Mutations in a minibinder designed against a Nitrospira peptidyl-prolyl cis-trans isomerase

The target was a peptidyl-prolyl cis-trans isomerase from Nitrospira, possibly a single domain of the protein. The site was a broad surface of strands, loops and short helices, mixing hydrophobic and charged side chains. All structures and changes in binding were predicted by computation, and none was checked experimentally.

Target sequence: MNISKGDLVSVEYTIRLDDDRVIETTVGEAPLSYTHGQNEILQGLEAGLEGMRLGAAKVITVKPADAYGEIHPEGFFEVQRDRVPTEAQRIGIKLETTAPDGRVVFPYVAEIRTNVIVLDLNHPLAGRTLRFDVRVVDIQRGERQLVTGGMRGRETEA

Starting sequence of the 88-residue binder: RSYSRRGLRLEAEVTLPPGAPYVQEVAVEATLTDPDGRRHRVRLSIWVNLPEPPEEPLTVRFVLEAPDPKQLRRLLRFGSRFSAVVER

Predicted structure:
Amino acid sequence: MNISKGDLVSVEYTIRLDDDRVIETTVGEAPLSYTHGQNEILQGLEAGLEGMRLGAAKVITVKPADAYGEIHPEGFFEVQRDRVPTEAQRIGIKLETTAPDGRVVFPYVAEIRTNVIVLDLNHPLAGRTLRFDVRVVDIQRGERQLVTGGMRGRETEA
Amino acid sequence: RSYSRRGLRLEAEVTLPPGAPYVQEVAVEATLTDPDGRRHRVRLSIWVNLPEPPEEPLTVRFVLEAPDPKQLRRLLRFGSRFSAVVER
């Protein structure tokens, strides 16, 4: 039985960075459950899981473009230090602010200077290649038999 | 839907303006449908990862299903990412 679109899939995984540092693991915990083909997980990870058999194990390498993106220099900007609450003036702290176009954005503190703080809109893992050691531990195929005359929005064909 | 068995379903949508940054975390209002079919409005943030800045307004839609709240939080936090899907 192979993973295909619409399946409810359970996987065990360990996420490593390109320097082998472990970011997160399911070892000692319940597996991750997701519906395949619904964009619930990283695109590169989902693509690597496509067609895997129940019980199979694999290393899936996901480059930045299919993970958290490349580092974009335009993602860095400065704010006046006195505009940032003192308790939030620490490297790596996530701020909430409103961009000029009215969107709420969440930059991270990248650098603290005498009169300014450098903020970063890039994901903390931008520019990093991720390595997923995965094992497929369960696949539940859809029972979803749509009554075509009386649609309910359950699906396997999209 | 596929194999959803009275689990949780999270639906979110955000429209990005032309020239929006390639990758950013944005606040969204999402709809959470619980196992009883009741709908709740929730606020969360999502990461939007685009291959290039959009030239016109772009709507990104996400659907996330999980059997229980623990799995949903895991998908949101540790092993899942919302991916942008271009729709026209």

The binder began with its second and third strands against target Val104 and Phe106, and its helix beside target Leu32 and Ile41. Each mutation was made in the best design so far, called the working design, and compared with it.

The first design, E65L in the binder's fourth strand, left computed binding about the same. Glu65 had only grazed target Glu40, and leucine found no lasting partner. Removing a negative charge near an acidic residue brought no evident benefit, and the mutation was not kept.

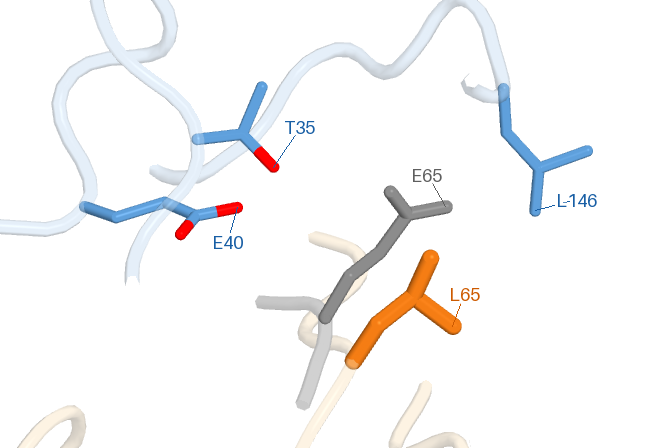
E65L with target Thr35, Glu40 and Leu146; in the close-ups, the old side chain is gray, the new one orange and the target's residues blue. Here and below, any dashes link polar atoms that lie close in one sampled model; the text counts only contacts that most of the models share.

F62L, in the same strand, ranked higher and became the working design. Neither phenylalanine nor leucine made steady contact with the target, so the contacts did not explain the gain. An indirect effect on the binder's own packing was one possibility.

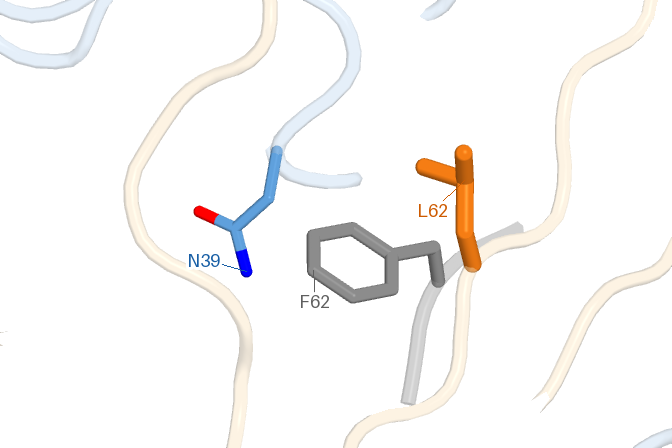
F62L with target Asn39.

With F82N, in the loop after the binder's helix, the modelled interface improved. Phe82 had lacked a stable partner, whereas asparagine lay against target Asn39 and hydrogen-bonded to its backbone. A small amide plausibly suited the exposed polar groups of this target loop better than a ring did. Elsewhere, binder Pro21 gained contact with target Leu121, and binder Asn49 lost a hydrogen bond to the backbone of target Ala67. F82N joined F62L in the working design.

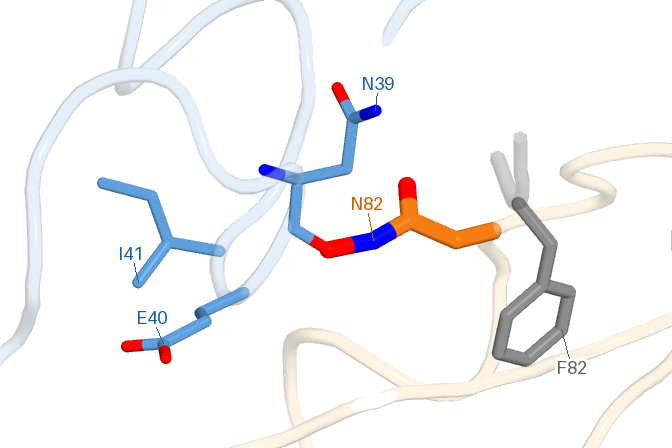
F82N with target Asn39, Glu40 and Ile41.

E65R made no appreciable difference to the ranking. In the working design, binder Glu65 had a backbone hydrogen bond with target Glu40. Arginine hardly reached that residue and formed no salt bridge despite its opposite charge, while binder Asn82 stopped packing against target Asn39. Position 65 appeared indifferent to charge, and glutamate was retained.

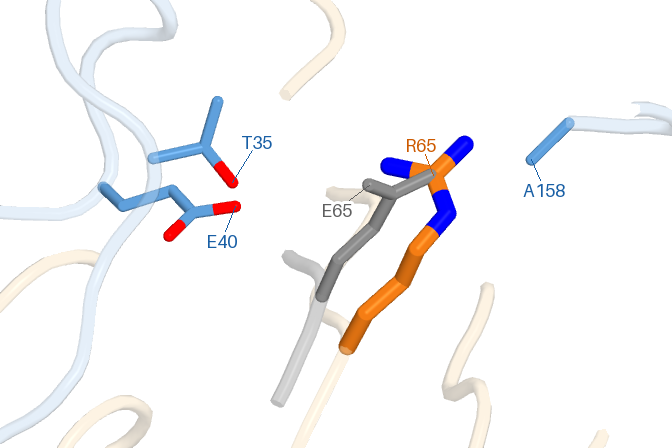
E65R with target Thr35, Glu40 and Ala158.

Computed binding also held level with S45R, in the binder's third strand. Arginine rested on target Phe106 as serine had, but brought its positive charge close to target Lys94. Binder Leu16 and Asn82 gained contacts with target Arg103 and Leu42, respectively, while binder Trp47 left target Tyr108 and binder Phe78 left target Leu32. These changes may have offset one another. Serine stayed.

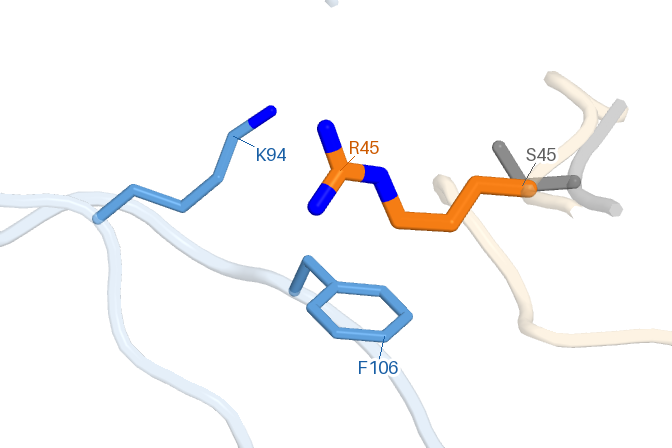
S45R with target Lys94 and Phe106.

A27V, in the binder's second strand, was predicted to weaken binding and was discarded. Ala27 had packed against target Val104 and Phe106, and its backbone had hydrogen-bonded to that of Val104. Valine kept only the Phe106 contact. Binder Pro17 also came away from target Asp101 and Arg103, and binder Pro21 from target Leu121. The branched side chain probably held the two strands too far apart to pair.

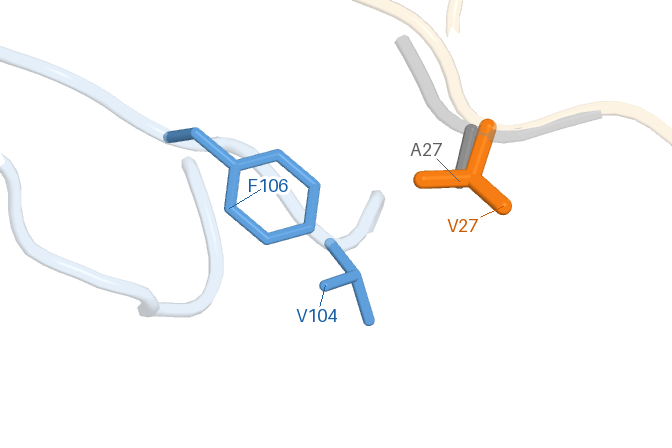
A27V with target Val104 and Phe106.

The modelled interface deteriorated with L75Y, in the binder's helix. Leucine had sat against target Leu32 and Glu40. Tyrosine kept Glu40, reached Ser33 and Tyr34 and hydrogen-bonded to the Ser33 backbone, but gave up Leu32. Binder Lys70 also met target Glu29, and binder Phe78 formed a backbone hydrogen bond with target Leu42. The snug nonpolar pairing of the two leucines may have been worth more than these additions, and Leu75 was retained.

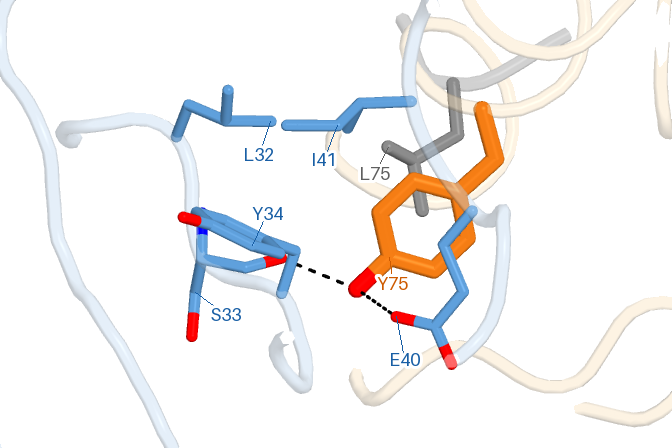
L75Y with target Leu32, Ser33, Tyr34, Glu40 and Ile41.

Y22P, in the loop before the binder's second strand, ranked far higher. Tyrosine had packed against and hydrogen-bonded to target His72 and Glu74, whereas proline simply rested on His72. The binder shifted, bringing its Val14 onto target Arg103 and its Pro21 onto target Glu74, and restoring the bond from its Asn49 to the target Ala67 backbone. Binder Pro17, Trp47 and Asn82 lost their packing against target Arg103, Tyr108 and Asn39, respectively. Proline restricts the backbone, and a compact, stiffer loop may have let the binder seat better. The mutation was carried forward.

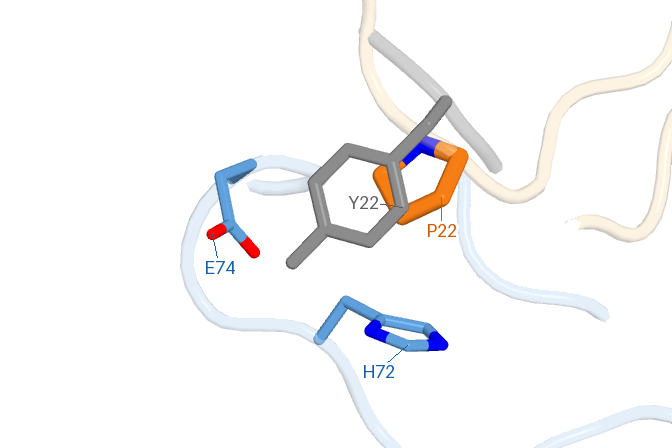
Y22P with target His72 and Glu74.

Computed binding went down with E11D, in the binder's first strand. Neither acid had a steady contact with the target, although binder Pro53 lost its contact with target Glu74. Aspartate is generally less favorable in strands than glutamate, which might have mattered, but the contacts offered no direct explanation. Glu11 was kept.

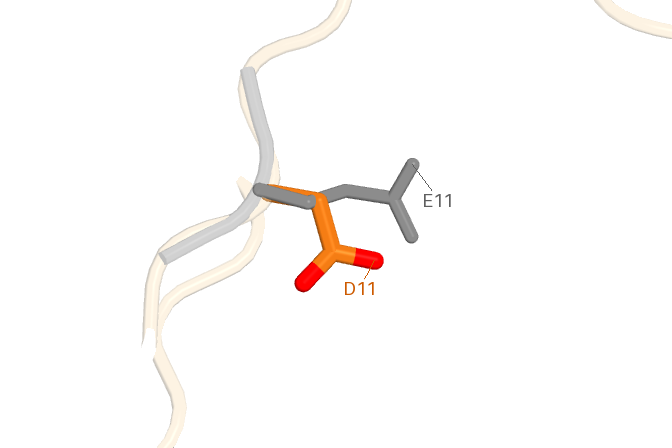
E11D, with no target residue close enough to be drawn.

F78L, in the binder's helix, ranked about level with the working design. Phenylalanine had occupied a hydrophobic patch formed by target Tyr13, Leu32, Ile41, Leu45 and Phe132. Leucine no longer reached Leu45 or Phe132, but held the rest and made a backbone hydrogen bond with target Leu42, while binder Val26 gained contact with target Val105. The patch seemed to accept either hydrophobic side chain, and phenylalanine stayed.

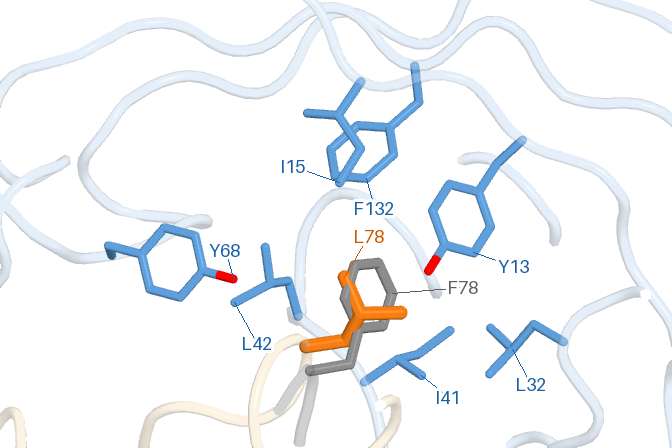
F78L with target Tyr13, Ile15, Leu32, Ile41, Leu42, Tyr68 and Phe132.

N82F, which restored the original loop residue, ranked lower and was dropped. By this stage binder Asn82 only brushed target Leu42, Gln43, Asp66 and Ala67. Phenylalanine packed against target Ile41, Leu42 and Tyr68 in a shifted pose, with binder Pro17 meeting target Arg103 and binder Val85 meeting target Asn39. Asparagine was thus preferred even without its earlier hydrogen bond, suggesting that this bond was not its whole advantage and that it may have suited the loop's shape or exposure.

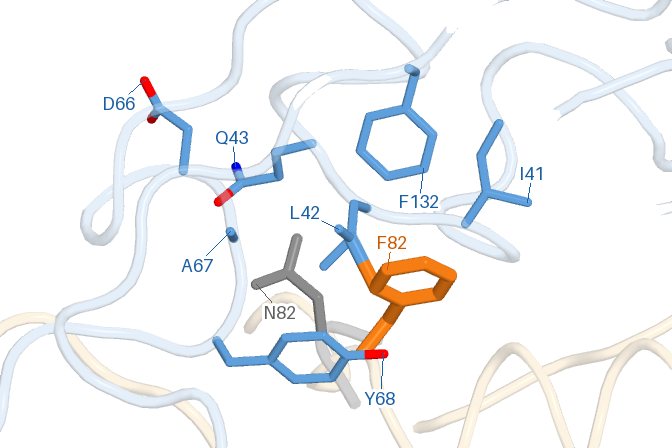
N82F with target Ile41, Leu42, Gln43, Asp66, Ala67, Tyr68 and Phe132.

L50I, in the loop after the binder's third strand, left the modelled interface neither better nor worse. Leucine had made glancing contact with target His72, and isoleucine had no consistent partner. The pose moved, with binder Pro17 reaching target Arg103 and binder Asn82 touching target Asn39 and hydrogen-bonding to the target Ile41 backbone. The position appeared peripheral, and leucine was kept.

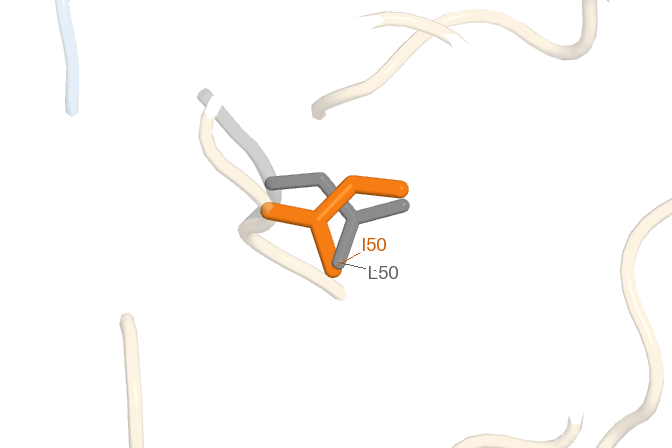
L50I, with no target residue close enough to be drawn.

A27M was predicted to weaken binding greatly and was rejected. Methionine preserved alanine's packing against target Val104 and Phe106, as well as the backbone bond to Val104. The binder nevertheless moved, and its Asn49 lost the bond to target Ala67. Together with A27V, this suggested little room at position 27, with extra bulk either breaking the strand pairing or displacing the binder.

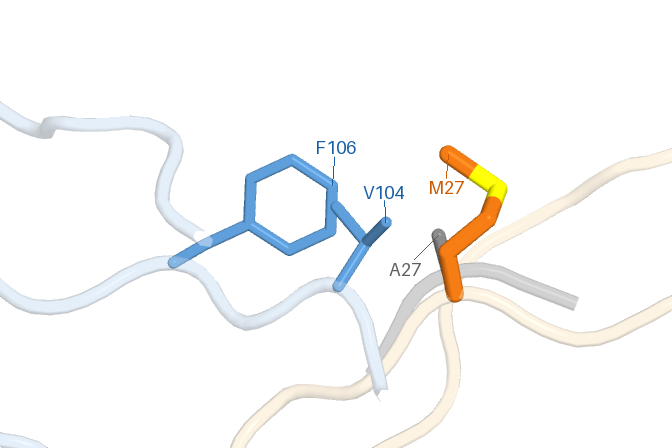
A27M with target Val104 and Phe106.

With P22R, computed binding fell sharply. Arginine kept proline's contact with target His72 and added a hydrogen bond to it. In the altered pose, binder Trp47, Arg81 and Asn82 gained contacts with target Tyr108, Ala67 and Asn39, but binder Val14, Pro21 and Gln24 lost their packing against target Arg103, Glu74 and Leu121, each respectively. Both tyrosine and arginine had now bonded to His72 and ranked far below proline, so loop shape probably mattered more than that bond. Pro22 remained.

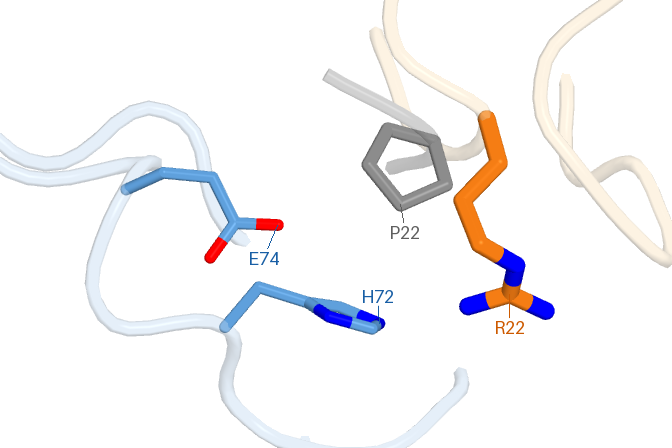
P22R with target His72 and Glu74.

P17R, earlier in the same binder loop, ranked far lower and was not kept. Arginine touched target Asp101, as proline had, without forming a salt bridge. The binder shifted: its Pro21 left target Glu74, its Asn49 switched from the backbone of target Ala67 to that of Tyr68, its Val26 met target Val105, and its Leu50 made a backbone hydrogen bond to target His72. A looser loop, or a positive charge near target Arg103, could have accounted for the decline.

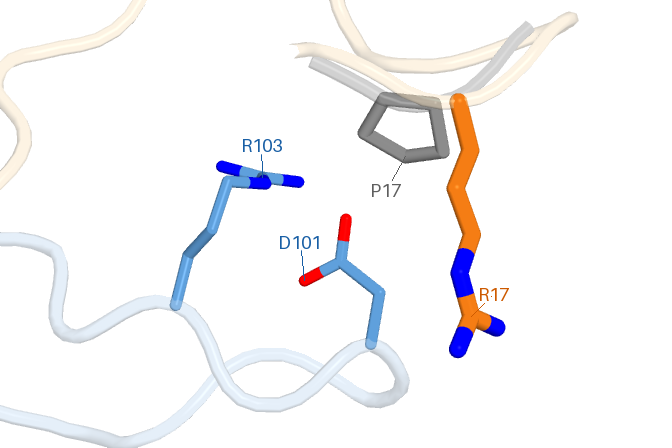
P17R with target Asp101 and Arg103.

The best design overall carried Y22P, F62L and F82N. It ranked far higher than the starting binder, and its interface was predicted with confidence.

Final sequence: RSYSRRGLRLEAEVTLPPGAPPVQEVAVEATLTDPDGRRHRVRLSIWVNLPEPPEEPLTVRLVLEAPDPKQLRRLLRFGSRNSAVVER

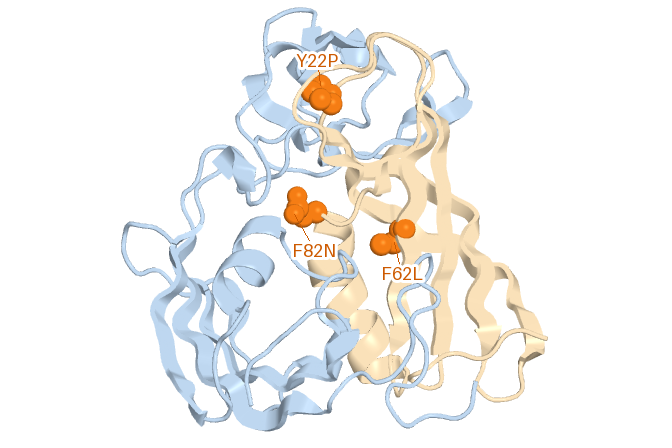
The whole final complex, with the target pale blue, the binder pale orange and the side chains that differ from the start as orange spheres.

Overall, the predictions favored a binder strand paired closely with target Val104 and Phe106, with a side chain as small as alanine at binder position 27. In the final model, binder Glu25 supported this pairing with a salt bridge to target Lys94, and binder Trp47 covered target Asn122 to Pro124, although neither was varied. In the helix, the predictions favored leucine at 75 against target Leu32 and accepted phenylalanine or leucine at 78 in the hydrophobic patch. Binder Arg74 and Arg77, also untested, paired with target Glu29 and Glu24.

The binder's loops fared best with proline at 17, beside target Asp101, proline at 22, against target His72, and the small polar asparagine at 82. Away from steady contact, leucine was preferred to phenylalanine at 62 and glutamate to aspartate at 11, while positions 45, 50 and 65 tolerated the substitutions tried. The predictions argued against bulk at 27, tyrosine at 75, phenylalanine at 82 and long side chains in place of either proline, even where these added contacts or hydrogen bonds.